The target is a tetratricopeptide repeat protein from Planctomycetota: MSEQTPGKLYDAAMKLKAEGNLEGCVDALKNILTIDPNHVQTHMALGVHQQKLGRFEEAIFHAKKVSELEPTDAFSFTQLSVIYQRCGKIFEAEEAMARAREIQGTPQRH

The starting binder is an antibody Fv: VH: EVQLVESGGGLVQPGGSLKLSCAASGFTFSDYSINWVRQAPGKGLEWVARILIKFFNYDTYYADSVKDRFTISRDDSKNTAYLQMNNLKTEDTAVYYCARPSAYRRDRPLYWGQGTLVTVSS VL: QTVVTQEPSLTVSPGGTVTLTCGSSTGAITTSDYVNWVQQKPGQAPRGLIGSTSNRLSGTPARFSGSLLGGKAALTLSGVQPEDEAEYYCLLYEGARLVFGGGTKLTVL

Predicted structure:
């Protein structure tokens, strides 16, 4: 009996994307969140693919979720900045990029 | 100390061209978007153009009144932004300010240069 | 096209209190508009006072405060001084654009 893990379901979703079925990919990614609502890789992918489909509010929601789940990872904020920019939220994009730099530049002392 | 110094203003005839410079110091220039803002004599402030940083592919944005006539650019190696103004009109007569907008966290100020005067008159 | 509206002029006595407002044609102003307030004295370049709705910038006197009030941004001066006579602009961020109000000329009499 095979077990469907978030990782295996994610690989299957990416195969749908590779076949040109972006809507099917998004639906499969959403199904992963019914199993693991905090699956970071899935939120990252939904941010990108929902933005490509022009669903900017959903794209931003997922990109922000990544930064909430990994708040000390500078990459989560650089990805958020890219999604904000592509959705026309330029000020928010610049703020997210500045946050990423702050995380990368945090002094060792204090 | 953050400084922005505009230069290149002057008198030009309608239909002419002029290139403004904004020399920056006292901050990491490549980390910030740069704006041009103008003020016609006796009038209010008007946003003209914006250029983003390298991370955002130096994307540019323009007010409708100057679109297709003005080009904003930057050279991060020289800490300088530029405004190329073509096909100038009398209504382009203004003091042109370079500004770094507050883009990060609630305390970051909007910094202004002292301006450079452009007069478009026949 | 978004229009940002300010009172054209206001008058206040020294030591008095005055509130300048900034409204948007597109709806209520929120913290997501990142309102800035700018002071310009005659013959001088603009100077930032308030960033992000309410944050005093370095060198801004404590008598200046920014807030949201009834769907507008507000700049309140308490204990006005003669040197506060100036023109005051608000500005909003809208996508990639900065949208300036028409400015308020504050007279201190």
């Amino acid at each position: 009996m095979s077990e469907q893990t978030p990782g295996k379901l994610y690989d299957a979703a990416m195969k749908l994307k590779a076949e040109g079925n972006l809507e099917g990919c998004v639906d499969a990614l959403k199904n992963i969140l019914t199993i693991d609502p905090n699956h970071v890789q899935t939120h990252m992918a939904l941010g990108v693919h929902q933005q490509k489909l022009g669903r900017f509010e959903e794209a931003i929601f997922h990109a922000k979720k990544v930064s909430e789940l990994e708040p000390t990872d500078a990459f989560s904020f650089t990805q958020l900045s890219v999604i904000y920019q592509r959705c026309g939220k330029i000020f928010e994009a610049e703020e997210a990029m500045a946050r990423a730099r702050e995380i990368q530049g945090t002094p060792q002392r204090h | 100390e953050v400084q922005l110094v505009e230069s290149g203003g002057g008198l030009v005839q309608p239909g002419g061209s002029l290139k403004l410079s904004c020399a920056a110091s006292g901050f990491t220039f490549s980390d910030y978007s740069i704006n041009w803002v103008r003020q016609a004599p006796g009038k209010g402030l008007e946003w003209v153009a914006r250029i983003l940083i390298k991370f955002f592919n130096y994307d540019t944005y323009y007010a409708d009144s100057v679109k297709d006539r003005f080009t904003i650019s930057r050279d991060d190696s020289k800490n300088t932004a530029y405004l190329q103004m073509n096909n100038l009109k009398t209504e382009d007569t203004a003091v042109y300010y370079c500004a770094r907008p507050s883009a990060y966290r609630r305390d970051r100020p909007l910094y202004w240069g002292q301006g450079t005067l452009v007069t478009v008159s026949s | 096209q978004t229009v940002v509206t300010q009172e054209p002029s206001l008058t206040v006595s020294p030591g008095g209190t005055v509130t300048l407002t900034c409204g948007s044609s597109t709806g209520a102003i929120t913290t997501s508009d990142y309102v800035n307030w700018v002071q310009q004295k005659p013959g001088q370049a603009p100077r930032g006072l308030i960033g992000s709705t309410s944050n005093r910038l370095s060198g801004t006197p404590a008598r200046f405060s920014g807030s949201l009030l009834g769907g507008k941004a507000a700049l309140t001066l308490s204990g006005v001084q003669p040197e506060d006579e100036a023109e005051y602009y608000c500005l909003l961020y809208e996508g990639a654009r900065l949208v300036f109000g028409g400015g308020t000329k504050l007279t201190v009499l």

The site is mostly helical and runs from target Thr78 to Glu102. It mixes hydrophobic side chains (Val82, Ile90, Phe91, Met97) with charged ones (Glu92, Glu94, Glu95, Arg101). All complexes here are predicted, and effects on binding are computed from those models rather than measured. Numbering is sequential along each chain. The starting design, which the model cannot place confidently on the target, is the current lead until a variant beats it.

Heavy Asp31Leu + heavy Ala103Lys underperforms the start in silico. The swaps replace an acid in CDR-H1 with a hydrophobic side chain and add a long, positive one to CDR-H3. Neither design has a reliable pose, so contacts cannot explain the drop.

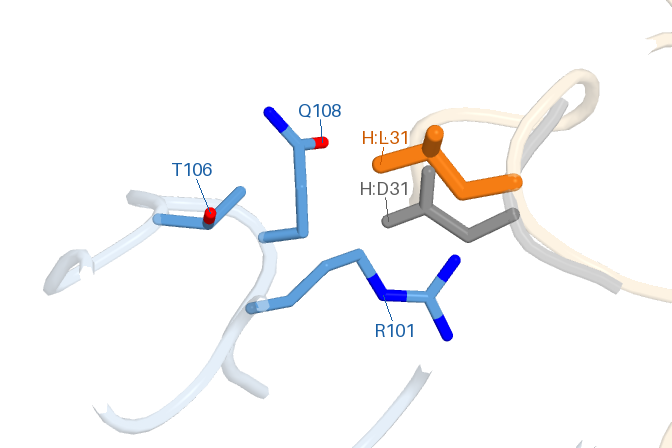
Heavy Asp31Leu, with the old side chain in gray, the new one in orange, and target Arg101, Thr106 and Gln108 in blue. Throughout, dashed lines are the polar contacts of just the one model drawn; a bond that most other predictions lack is treated as absent in the text.

Heavy Leu52Phe + heavy Phe55Arg is predicted to weaken binding relative to the start. CDR-H2 gains an aromatic ring at one position and trades a ring for a charge at another. The placement stays uncertain, and neither swap can be singled out.

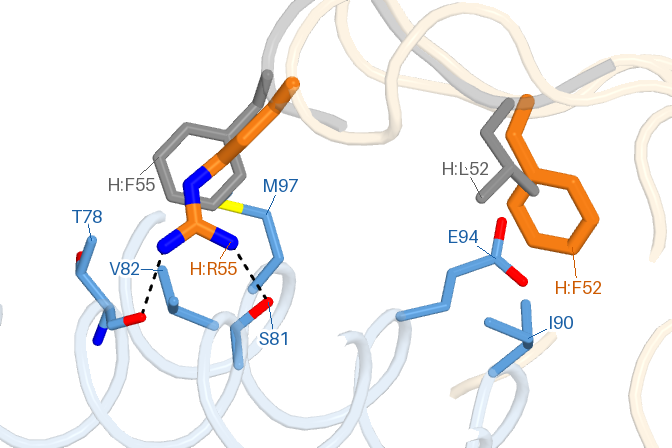
Heavy Leu52Phe + heavy Phe55Arg, with target Thr78, Ser81, Val82, Ile90, Glu94 and Met97.

With heavy Leu52Asp + heavy Phe56Leu, the antibody is less likely to bind than the start, by the model. Both swaps take hydrophobic surface away from CDR-H2, and aspartate is costly to bury. That may matter, though there is no dependable interface to check it against.

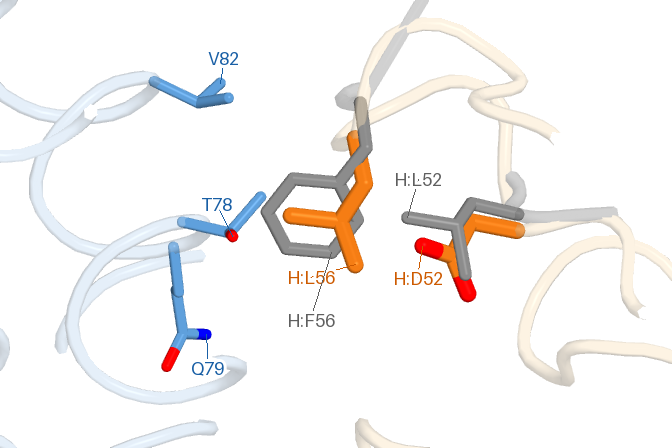
Heavy Leu52Asp + heavy Phe56Leu near target Thr78, Gln79 and Val82, with the old binder laid onto the new pose.

Heavy Asp31Ile + light Tyr93Trp ranks below the start in silico. It puts a branched hydrophobic residue in CDR-H1 and a larger ring in CDR-L3. The model still settles on no clear pose, leaving the cause open.

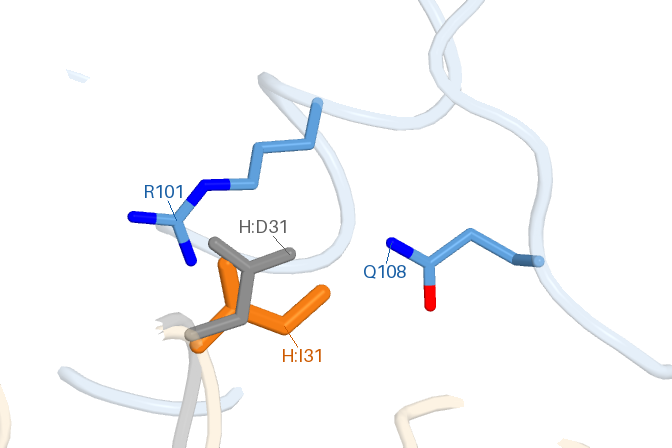
Heavy Asp31Ile, with target Arg101 and Gln108.

For heavy Ile53Trp + heavy Phe56Gln, the prediction is weaker binding than the start. Aromatic bulk moves along CDR-H2, leaving a polar amide at position 56. No trustworthy contacts emerge to show which change matters.

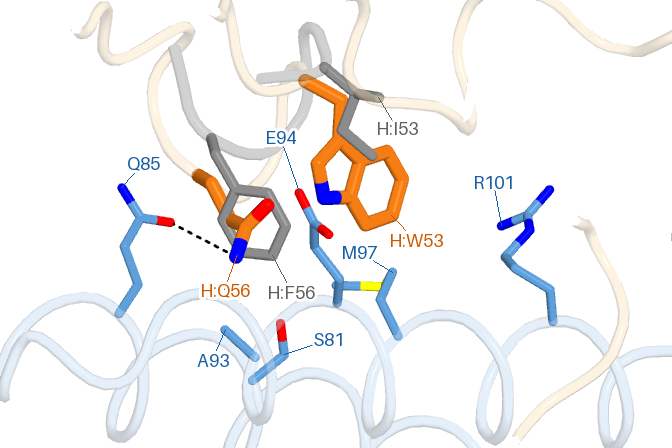
Heavy Ile53Trp + heavy Phe56Gln, with target Ser81, Gln85, Ala93, Glu94, Met97 and Arg101.

Heavy Phe55Gly + heavy Asp59Lys also underperforms the start in silico. Glycine removes a ring and can loosen a loop, while lysine reverses a charge. Either could be unhelpful in CDR-H2, but the docking is too uncertain to say.

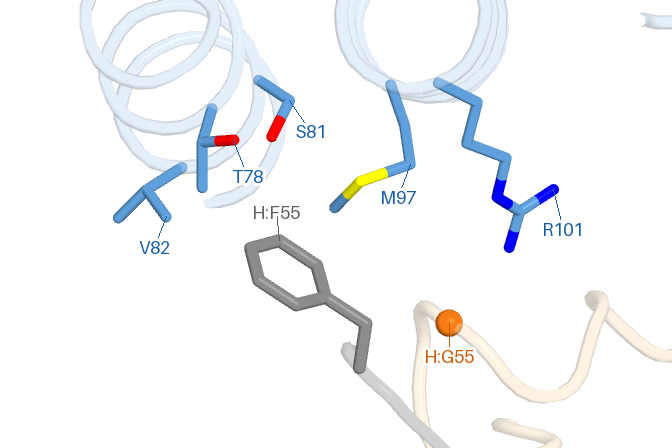
Heavy Phe55Gly, with target Thr78, Ser81, Val82, Met97 and Arg101.

Heavy Asp31Phe + heavy Leu52Tyr makes binding less likely than for the start, by the model. Adding a ring to both CDR-H1 and CDR-H2 leaves the pose unresolved, with no firm contacts to interpret.

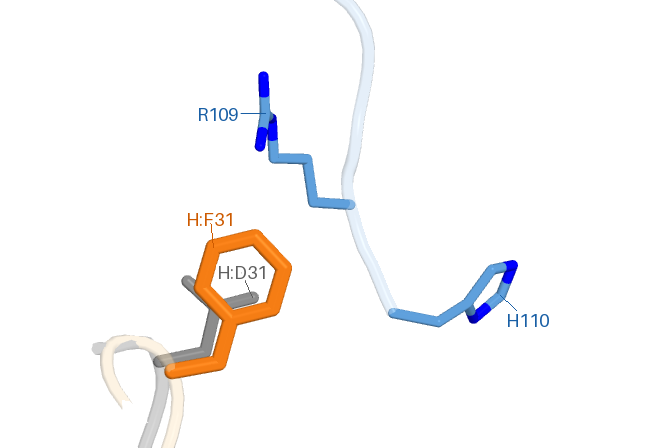
Heavy Asp31Phe near target Arg109 and His110, with the old binder laid onto the new pose.

Heavy Phe55Thr + light Ser32Arg is predicted to weaken binding, so the start remains the current lead. A small polar residue replaces a CDR-H2 ring, and CDR-L1 gains a positive charge. Although the site has several acids, no convincing placement follows.

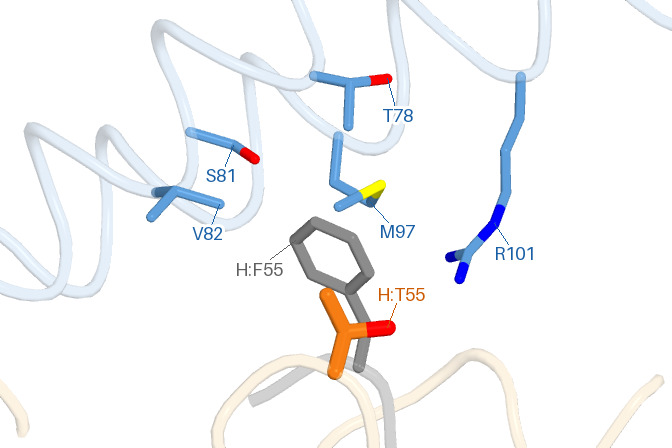
Heavy Phe55Thr, with target Thr78, Ser81, Val82, Met97 and Arg101.

Heavy Asp31Tyr + light Tyr93Phe outperforms the start in silico and becomes the current lead. There is now a pose clear enough to read: heavy Tyr31 rests against target Arg101 and Thr106, and light Phe93 meets target Phe91.

A tyrosine ring offers a broad face to arginine, while losing the hydroxyl at light 93 may suit a nonpolar neighbor. The swaps arrive together, so neither earns the credit alone. Leucine, isoleucine and phenylalanine at heavy 31 all appear in losing variants, hinting that hydrophobicity there is not enough, though each has a different partner swap.

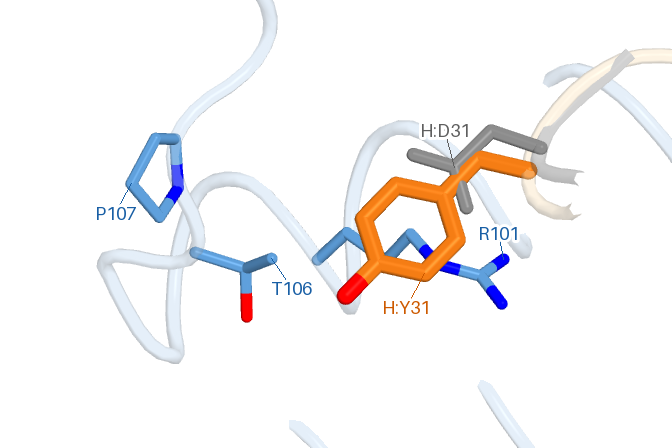
Heavy Asp31Tyr, with target Arg101, Thr106 and Pro107.

Heavy Ser33Ala + light Phe93Ser, made on this new lead, is predicted to weaken binding sharply. In the lead, heavy Ser33 hydrogen-bonds to target Glu94, and light Phe93 lies against target Phe91. The variant removes both the hydroxyl and the ring, and the pose becomes uncertain again. Probably at least one of these contacts helps hold it.

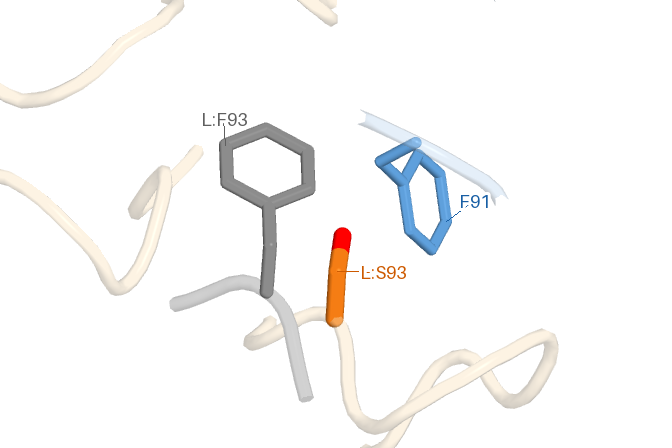
Light Phe93Ser, with target Phe91.

With heavy Thr28Trp + heavy Arg50Met, binding is far less likely than for the current lead, by the model. Heavy Thr28 has no consistent target contact, whereas heavy Arg50 forms a salt bridge with target Glu94. Methionine cannot supply that charge, a plausible reason why the variant has no reliable placement. The bulky tryptophan could contribute too.

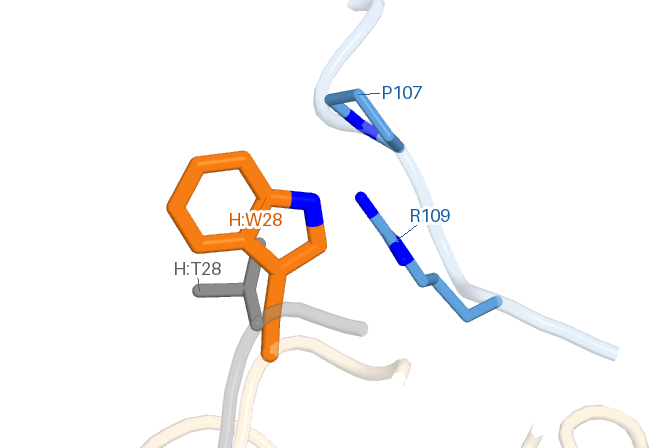
Heavy Thr28Trp, with target Pro107 and Arg109.

Heavy Tyr32Trp + light Ala96Val underperforms the current lead by a wide margin in silico. Before the swaps, heavy Tyr32 only grazes target Gln108 and Arg109, and light Ala96 sits against target Ile90. Afterward, the model loses confidence in the pose. Both side chains grow, so crowding is a reasonable guess, especially where alanine already reaches the target.

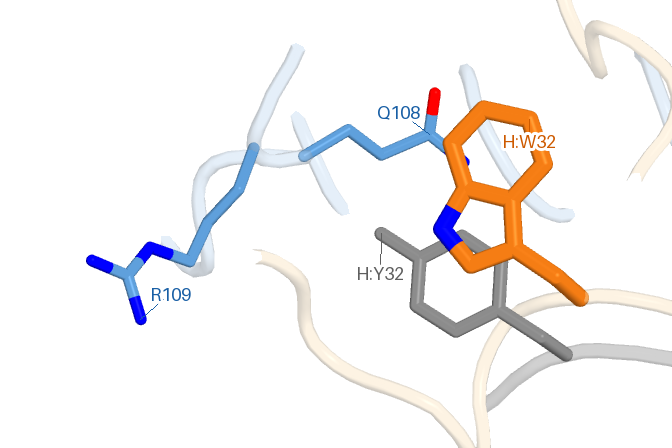
Heavy Tyr32Trp, with target Gln108 and Arg109.

For heavy Ser33Asn + heavy Tyr104Phe, predicted binding is much weaker than for the current lead, and no clear pose survives. Heavy Tyr104 has no persistent contact in the lead, so suspicion falls on the hydrogen bond from heavy Ser33 to target Glu94. Asparagine is polar but longer, and may not fit the same geometry. Both variants that replace this serine fare badly, although neither isolates it.

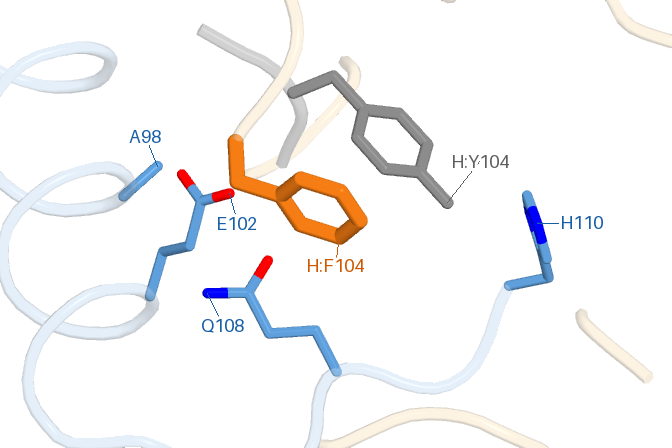
Heavy Tyr104Phe near target Ala98, Glu102, Gln108 and His110, with the variant laid onto the earlier design's pose.

Heavy Gly26Asp + heavy Ala103Pro is predicted to strengthen binding greatly, and this variant becomes the current lead. Heavy 26 makes no stable target contact before or after. At heavy 103, alanine touches target Gln108, whereas proline nestles against target Glu94, Glu95 and Ala98.

The pose shifts as well. Heavy Arg50 gains contact with target Phe91, heavy Tyr104 reaches target Glu102, and heavy Arg108 forms a salt bridge with target Glu92, while light Tyr34 loses its contact with target Phe91. Proline restricts the backbone and may hold CDR-H3 in a shape that fits the helix, though an indirect contribution from heavy Asp26 cannot be excluded.

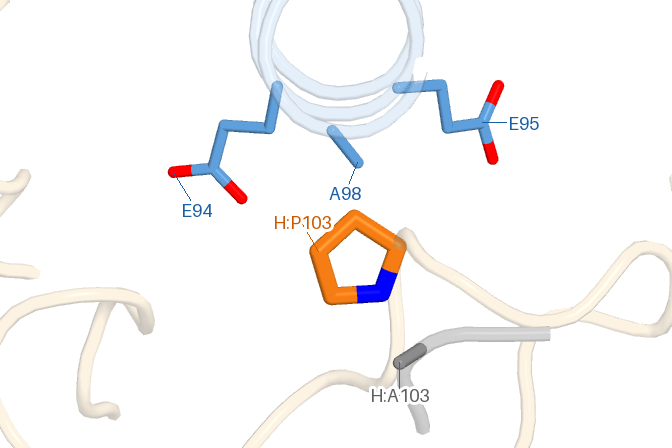
Heavy Ala103Pro near target Glu94, Glu95 and Ala98, with the old binder laid onto the new pose.

Heavy Pro103Ala + heavy Tyr104Arg falls far below that lead in silico. Alanine only brushes target Glu94, Glu95 and Ala98, where proline fits closely. Heavy Tyr104 lies against target Ala98 and Glu102, but arginine finds no lasting partner despite the nearby acids. Heavy Phe56 also loses contact with target Met97. This suggests that shape matters more than added charge in this part of CDR-H3, without separating the two swaps.

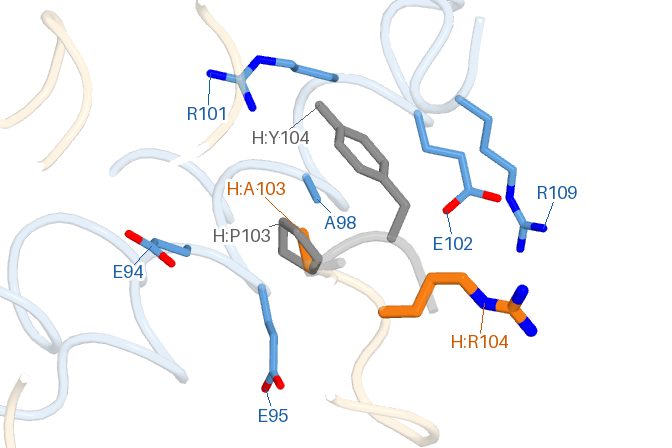
Heavy Pro103Ala + heavy Tyr104Arg, with target Glu94, Glu95, Ala98, Arg101, Glu102 and Arg109.

The best design overall carries heavy Gly26Asp + heavy Asp31Tyr + heavy Ala103Pro + light Tyr93Phe. By the model, it is far more likely to bind than the start, and its interface is confidently predicted.

Its sequence is: VH: EVQLVESGGGLVQPGGSLKLSCAASDFTFSYYSINWVRQAPGKGLEWVARILIKFFNYDTYYADSVKDRFTISRDDSKNTAYLQMNNLKTEDTAVYYCARPSPYRRDRPLYWGQGTLVTVSS VL: QTVVTQEPSLTVSPGGTVTLTCGSSTGAITTSDYVNWVQQKPGQAPRGLIGSTSNRLSGTPARFSGSLLGGKAALTLSGVQPEDEAEYYCLLFEGARLVFGGGTKLTVL

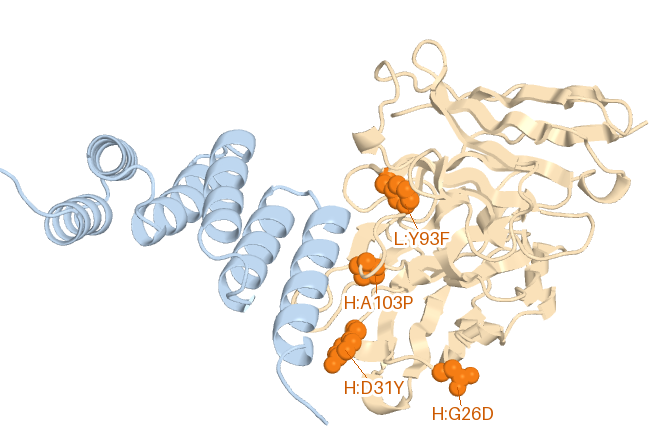
The whole final complex, with the target in pale blue, the binder in pale orange, and side chains that differ from the start as orange spheres.

The predictions favor a binder that covers two hydrophobic patches. At the first, target Phe91 meets light Phe93 and Leu98, while target Ile90 meets heavy Leu52, heavy Tyr61 and the small light Ala96, and shares a backbone hydrogen bond with light Gly95. At the second, the rings of heavy Phe55 and Phe56 cover the surface around target Val82 and Met97, with heavy Asp59 hydrogen-bonding to nearby target Gln85.

They also favor partners for the target's acids: a short hydroxyl at heavy 33 and arginine at heavy 50 for Glu94, and arginine at heavy 108 for Glu92 and Glu95. Along the same helix, the preferred design has a rigid proline at heavy 103 and tyrosines at heavy 104 and 31, the latter against target Arg101.

Since all swaps come in pairs, the cautions are inferences. The models argue against stripping the partners of target Glu94, removing the rings at heavy 55, heavy 56 or light 93, enlarging heavy 32 and light 96 together, or trading the close fit of heavy Pro103 and Tyr104 for extra positive charge.